# Reading a minibinder's interface with a DjlA domain protein

We start with an 83-residue minibinder of three helices, resting against a co-chaperone DjlA N-terminal domain-containing protein from Colwelliaceae. All structures and binding effects here are computed predictions, not measurements.

The target: MFDKISAFLTSIQQGDDSAIEETITIELACTVLLCEVIRADGLMNHQEQTQLSKLVKEKFSLDETSADSLINQAIELCEHANDFHRFTSIVNHHYQPEDKIKIIALLWQLANADDHIDAIEEHTIRRIADLLHLRHSEYISAKSTVISKP

The starting binder: MSRRERRREEMEERLEQLQEDVFEFIEYSDSDEQIEEVIRMLRRAVRRYPRSHALRYIYMMAQARWRRRRRRRRRRRGRHHHQ

Co-folded model of the target and the binder:
């Protein structure tokens, strides 16, 4: 195992491959989707920022510094990305429907941070669910785990 | 699919494999020295490719996982009877 890791890391340090800097991890793609929901109507409020940090730390088992770094990278991608479908495509390739339902539940938890869900945020969550190819029943199931009233 | 998209997907797969290998190695390796060397190599890789989100994530998680494993080992040692 050590020799395999060492050989790969040595090879990329000696090379010059821009694909390394262009690659988006599943963790970063998920965090971008979270950021897109709360940025749908402009600036994040403090409650949304706090909830975003909490959810990212819990989902990926990160400390605060690591979660802040991941979130800052996601915000940068949100500001410069024209291709929202790239991130949902990454999620579609890596996750089963059960995992995608959990992602939609996280989006609802974030949108509900201050017990008020903006219509633009709700529309964004529905659009993401459609891009993840979730059935309506799966979308409602995810929403129901967070929003107690059917 | 473009040549650039194929190159990205190939590298994505390779970096996902690296992530899995590194996290498994940090959890199960008996060599603290080799774990610390892997973390130093990841830091050098991040310095070589400072815009790589994937390498930065793997490096941050490797450090966090190593700290957690070391704390677990210290807590087990710290349960010795006090004189």
């Amino acid at each position: 195992m050590f020799d395999k890791i060492s050989a790969f890391l040595t090879s990329i340090q000696q090379g010059d491959d821009s694909a390394i800097e262009e690659t988006i991890t599943i963790e970063l793609a998920c965090t971008v989707l979270l950021c897109e929901v709360i940025r749908a109507d402009g600036l994040m409020n403090h409650q949304e920022q706090t909830q975003l940090s909490k959810l990212v730390k819990e989902k990926f088992s990160l400390d605060e510094t690591s979660a802040d770094s991941l979130i800052n990278q996601a915000i940068e991608l949100c500001e410069h990305a024209n291709d929202f479908h790239r991130f949902t495509s990454i999620v579609n390739h890596h996750y089963q429907p059960e995992d995608k339902i959990k992602i939609i539940a996280l989006l609802w938890q974030l949108a509900n941070a201050d017990d008020h869900i903006d219509a633009i945020e709700e529309h964004t969550i529905r659009r993401i669910a459609d891009l993840l190819h979730l059935r309506h029943s799966e979308y409602i199931s995810a929403k129901s785990t967070v929003i107690s009233k059917p | 699919m473009s040549r650039r998209e194929r190159r990205r997907e190939e590298m994505e797969e390779r970096l996902e494999q690296l992530q899995e290998d590194v996290f498994e190695f940090i959890e199960y390796s008996d060599s603290d020295e080799q774990i610390e060397e892997v973390i130093r190599m990841l830091r050098r890789a991040v310095r070589r490719y400072p815009r790589s989100h994937a390498l930065r994530y793997i490096y941050m998680m490797a450090q966090a996982r190593w700290r957690r494993r070391r704390r677990r080992r210290r807590r087990r040692r710290g349960r010795h009877h006090h004189q």

The binder's first two helices cradle the target's N-terminal helix at F2, I5, F8 and L9. The loop after helix 2 meets target I12, I20 and E21, and helix 3 reaches target E27 and Q73. We compare each variant with the baseline, the best design so far.

## 1. Q17E and R48K

In helix 1, Q17 grazes target K4. In helix 2, R48 hydrogen-bonds to the target backbone at Q13 and G15 and pairs with D16. With both mutations, predicted binding is stronger, and we carry them forward.

E17 forms a salt bridge with target K4, while K48 gives up D16 but keeps the backbone bonds. The new charge pair may help, though neither mutation is tested alone.

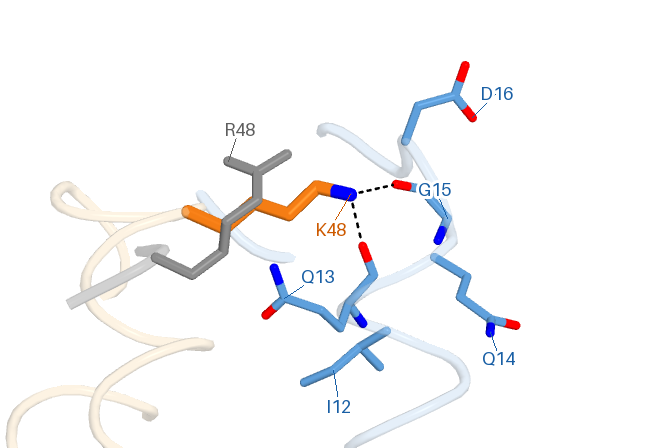
R48K beside target I12 through D16, with the old side chain gray, the new orange and target residues blue. Dashes in these pictures mark polar contacts in a single prediction; a bond that most other predictions lack is treated as absent in the text.

## 2. E9D and Y49D

E9, in helix 1, brushes target S89. Loop residue Y49 nestles against target I12, I20 and E21 and hydrogen-bonds to nearby backbone. Predicted affinity is far lower.

The model cannot place this variant reliably. Plausibly, a short, charged aspartate suits the isoleucines poorly.

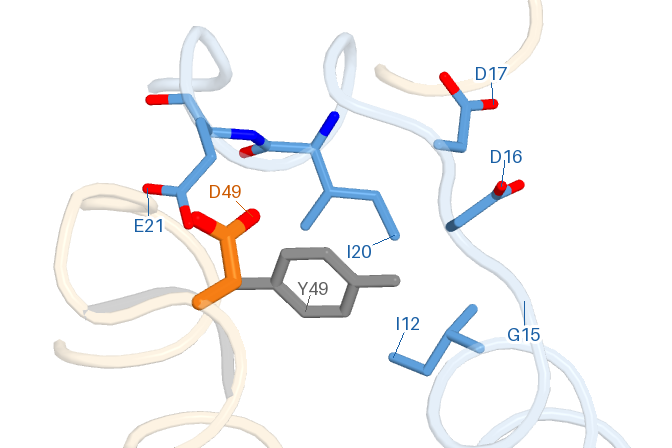
Y49D, overlaid on the baseline pose, near target I12, I20 and E21.

## 3. V38T and Y49F

Now Y49 loses only its backbone-bonding hydroxyl, and helix 2's V38, against target F2 and I5, turns polar. Predicted binding is much weaker.

F49 keeps the ring contacts without the hydrogen bonds, and T38 only skims its nonpolar neighbors. Either loss could matter.

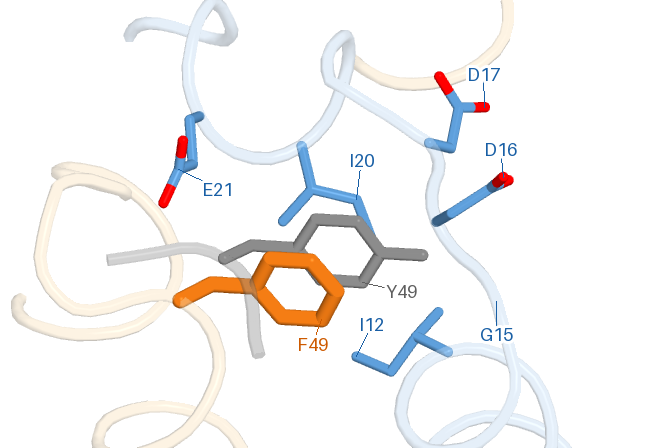
Y49F among target I12, G15, D17 and I20.

## 4. E12K and A64I

Helix 1's E12 touches target T23, bonds to the I24 backbone and pairs with R86. Helix 3's A64 hardly reaches target D63 and S66. The variant is far inferior by the score.

K12 retains only the T23 contact, and I64 stays peripheral. Reversing a charge beside target R86 is the likely cost.

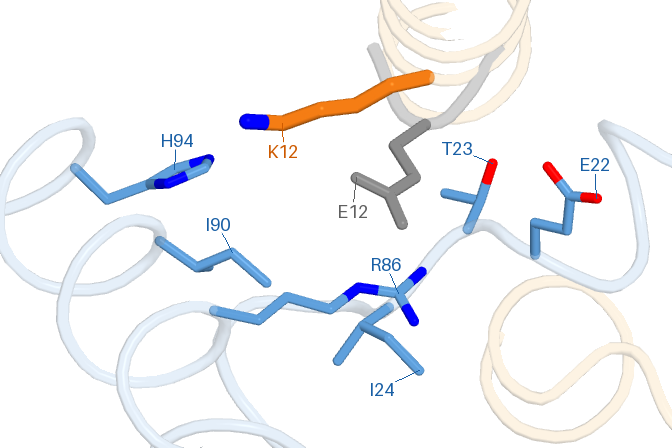
E12K near target T23, I24 and R86.

## 5. Q19K and Y57F

Q19, in helix 1, hydrogen-bonds to target E27, while Y57, in helix 3, lies against target T25, E27 and L70. Predicted affinity is higher, and this becomes our baseline.

K19 makes a salt bridge with E27, and F57 keeps the ring's contacts. Binder E16 also trades its hydrogen bond to target H94 for one to the I26 backbone. Matching E27's charge is a plausible source of the gain.

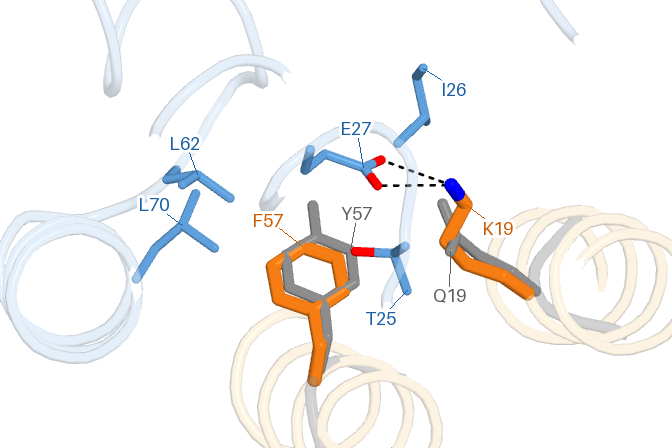
Y57F and Q19K around target T25, E27 and L70.

## 6. E37D and F57V

Here we shorten helix 2's E37, which touches target F2, and F57, which covers target T25, E27 and L70. Predicted binding is essentially unchanged, so the baseline stays.

D37 still meets F2, and V57 finds target T25, L28 and L70. Position 57 apparently does not require a ring.

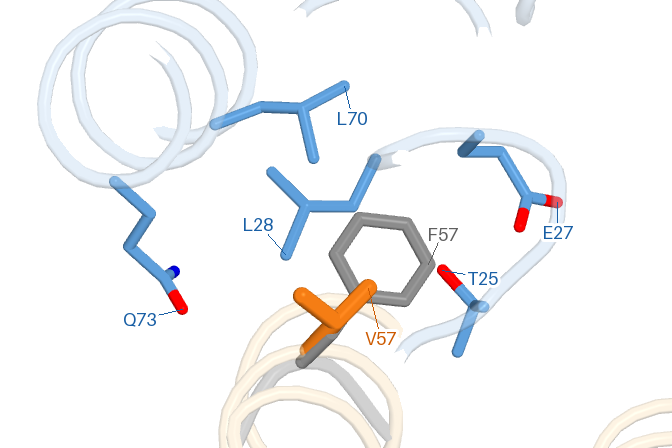
F57V beside target T25, E27, L28 and L70.

## 7. K19R and E24Q

K19 leans on and pairs with target E27, while E24, further along helix 1, grazes target M1. By the model, this variant is much less likely to bind.

R19 keeps the salt bridge but loses the close packing, and binder E16 lets go of target I26. Charge alone may be insufficient, although these changes hardly explain so large a drop.

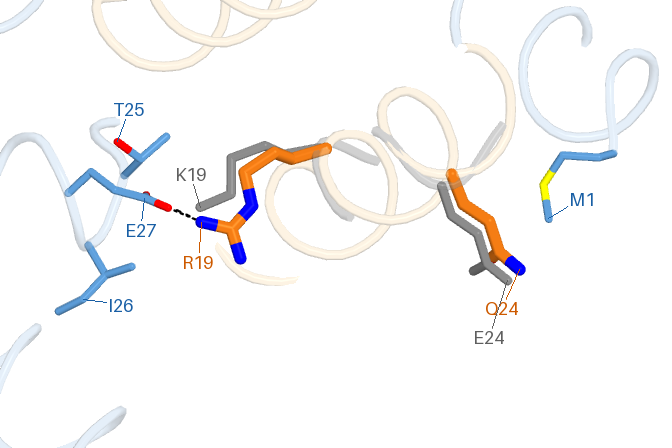
K19R and E24Q with target M1, I26 and E27.

## 8. L18W and Y49K

Helix 1's L18 sits against target F8 and L9, and Y49 bonds to the target backbone at I12 and D17. Predicted binding is reduced.

W18 adds contact with target I5, including a backbone hydrogen bond. K49 still touches I12 and I20 but makes no backbone bonds, a loss that may outweigh the tryptophan's additions.

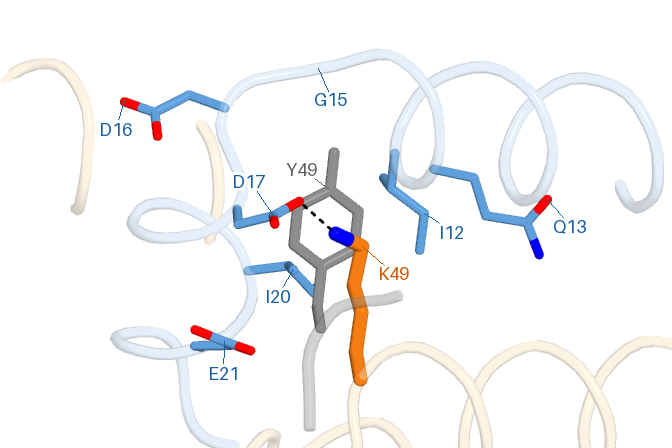
Y49K near target I12, D17 and I20.

## 9. K19A and H53L

K19 pairs with target E27. H53, in helix 3, contacts target I24 and L28 and hydrogen-bonds to Q73. Predicted affinity is much lower.

A19 has no lasting contact. L53 preserves the packing and a main-chain bond to target T23, but loses Q73. Both missing polar interactions could contribute.

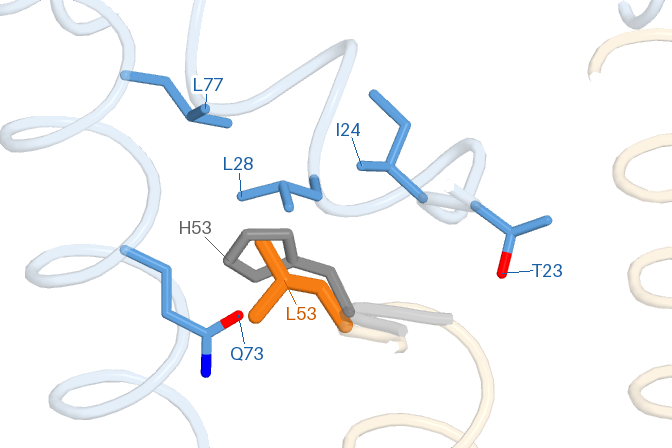
H53L among target T23, I24, L28 and Q73.

## 10. K19Q and S31N

K19, the partner of target E27, returns to glutamine, and loop residue S31, off the interface, becomes asparagine. Predicted binding is weaker.

Q19 offers a hydrogen bond in place of the salt bridge, and binder E16 loses target I26. Since N31 remains uninvolved, the evidence points toward the lysine.

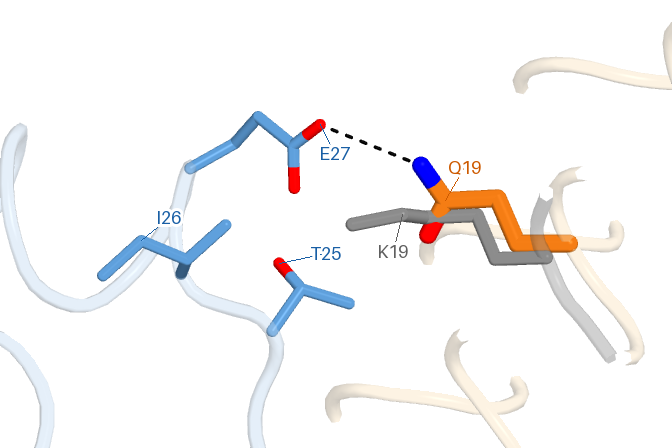
K19Q beside target T25, I26 and E27.

## 11. F23D and S52N

Helix 1's F23 has no persistent target contact, while loop residue S52 hydrogen-bonds to target T23 and the I20 backbone. By the score, the variant is greatly inferior.

N52 holds only T23, and binder Y49 loses its backbone bonds. The larger residue may unsettle the loop, though D23 could also disturb the binder's fold.

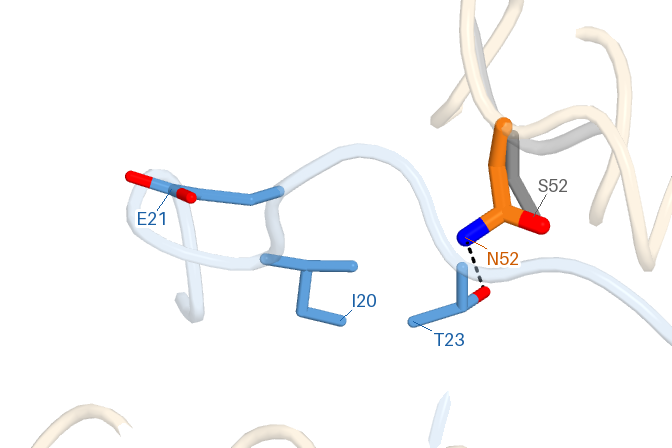
S52N near target I20, E21 and T23.

## 12. K48N and F57K

K48 bonds to the target backbone at I12, Q13 and G15, and F57 rests on target T25, E27 and L70. Predicted binding is sharply reduced.

The binder shifts position. N48 bonds only to Q13, and K57 disengages. Shorter reach and a charge in a nonpolar position are both plausible causes.

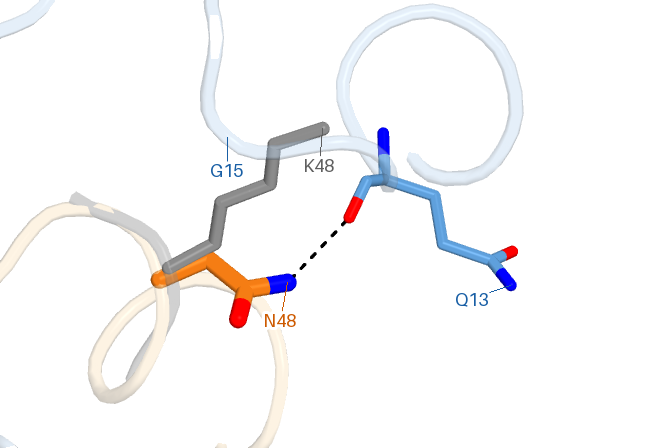
K48N by target Q13 and G15, with the old binder overlaid on the new pose.

## 13. M41R and A45L

In helix 2, M41 touches target S6 and L9, and A45 just reaches target L9, I12 and Q13. Predicted affinity is about the same, and we keep the baseline.

R41 hydrogen-bonds to target S6, T10 and Q13, and L45 fits more closely. Binder L42, K48 and Y49 lose contacts, however, perhaps canceling those gains.

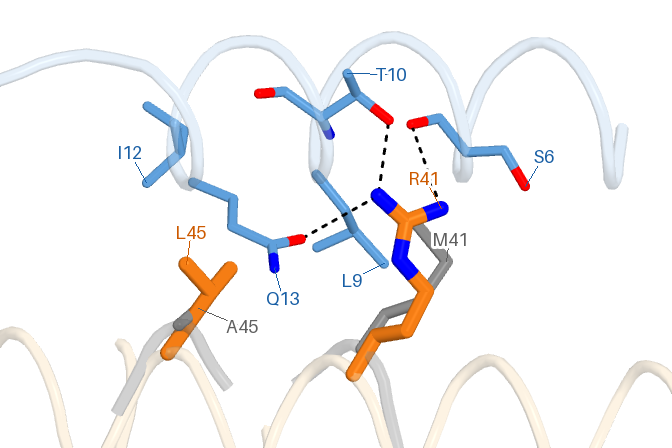
M41R and A45L along target S6, L9, T10, I12 and Q13.

## 14. R4D and E12W

R4, early in helix 1, has no stable partner in this baseline, whereas E12 pairs with target R86. The model rates this variant less likely to bind.

D4 stays unengaged. W12 keeps the bond to target I24 and reaches I90, H93 and H94, but that may not repay the lost salt bridge.

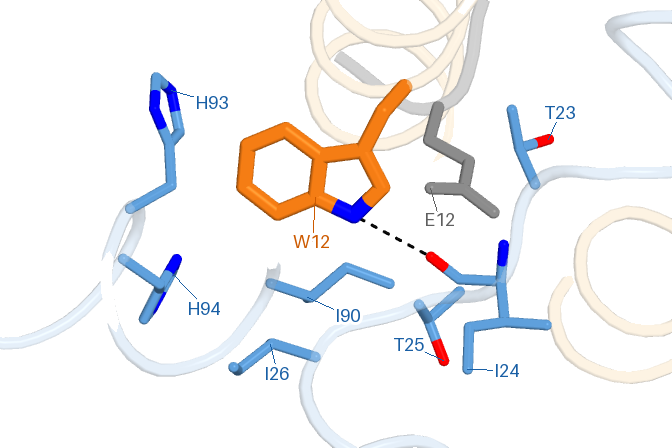
E12W near target I24, I90, H93 and H94.

## 15. K19N and F23S

We replace K19, paired with target E27, and F23, outside the interface. Predicted affinity is lower.

N19 scarcely reaches E27, and S23 finds no partner. Again, the missing salt bridge is a likely contributor.

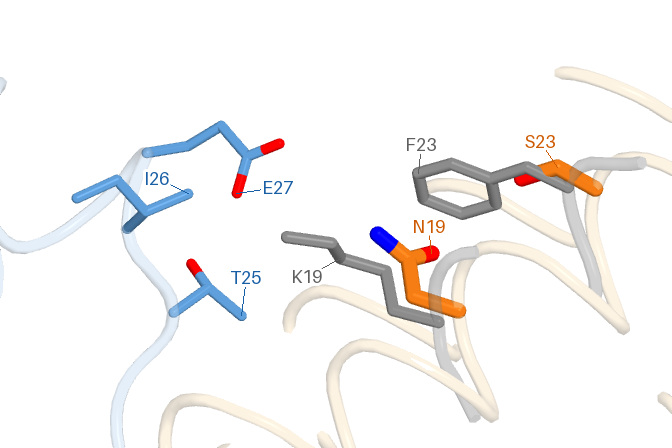
K19N and F23S with target T25, I26 and E27.

## 16. M1P and R8V

The binder's terminal M1 makes no lasting contact, and helix 1's R8 lies against target R86 despite their like charges. The variant is inferior by the score.

P1 stays free, and V8 touches target A19 and E22 instead. Relieving repulsion ought to help, so the contacts leave this result unexplained.

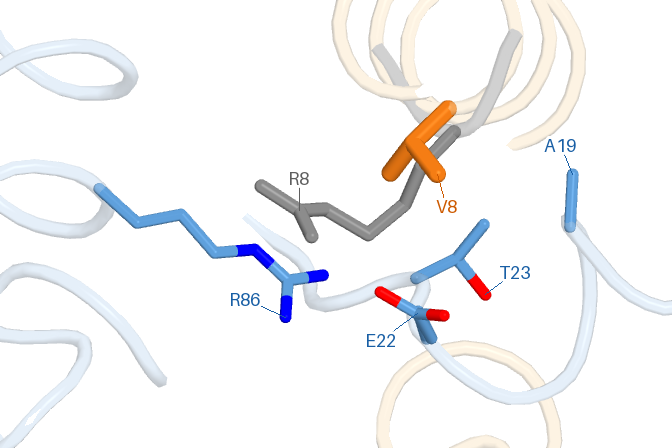
R8V among target A19, E22 and R86.

## 17. R51K and F57Y

Loop residue R51 forms a salt bridge with target E21, and F57 contacts target T25, E27 and L70. Predicted binding is about unchanged, and the baseline stands.

K51 still lies against E21, and Y57 keeps the ring's neighbors. The hydroxyl seems unimportant here, which further suggests K19 drove the gain in variant 5.

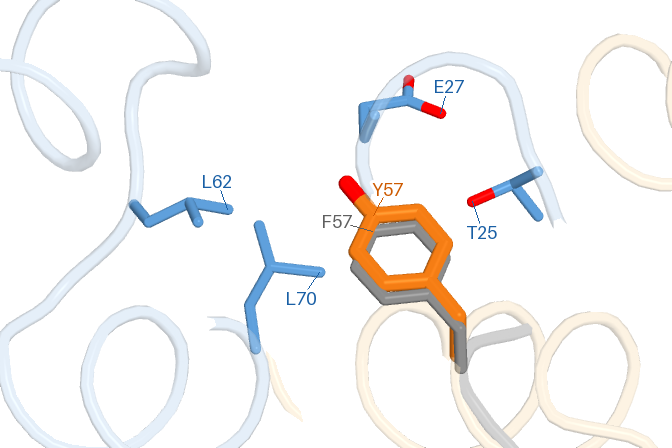
F57Y beside target T25, E27 and L70.

## 18. L15Y and R51G

Helix 1's L15 touches target F8 and T23, while R51 pairs with target E21. Predicted binding is far weaker.

Y15 adds target I20, and G51 keeps only a backbone bond with E21. Binder E12 and Y49 also lose hydrogen bonding. Crowding by tyrosine or a looser loop could be responsible.

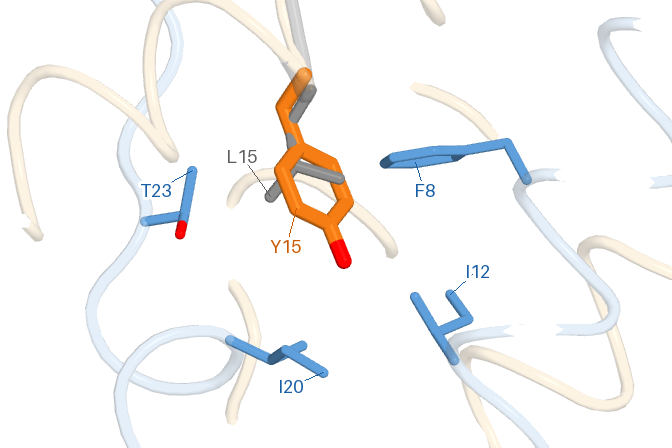
L15Y among target F8, I12, I20 and T23.

## What this target wants

The best design is variant 5, carrying Q17E, Q19K, R48K and Y57F, with predicted binding far stronger than at the start.

Its sequence: MSRRERRREEMEERLEELKEDVFEFIEYSDSDEQIEEVIRMLRRAVRKYPRSHALRFIYMMAQARWRRRRRRRRRRRGRHHHQ

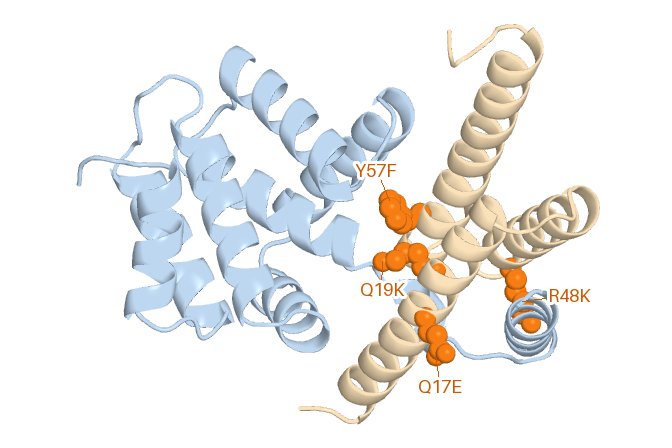
The final complex, with the target pale blue, the binder pale orange and mutated side chains as orange spheres.

The predictions favor a nonpolar cradle, including binder L15, L18, F25 and V38, around the target's N-terminal helix. Around it they favor complementary charges: E12 for target R86, E17 for target K4 and K19 for target E27. Every variant replacing that lysine scores lower, even with arginine.

They also favor side chains that hydrogen-bond to the target backbone: a long donor at binder position 48, tyrosine at 49 and a small serine at 52. Nearby, they prefer a basic residue at 51 and histidine at 53, while 57 accepts phenylalanine, tyrosine or valine.

Because mutations come in pairs, these preferences remain inferences. Still, the predictions argue against reversing the charge at 12, putting charge at 49 or 57, or adding bulk at the expense of existing salt bridges and backbone hydrogen bonds.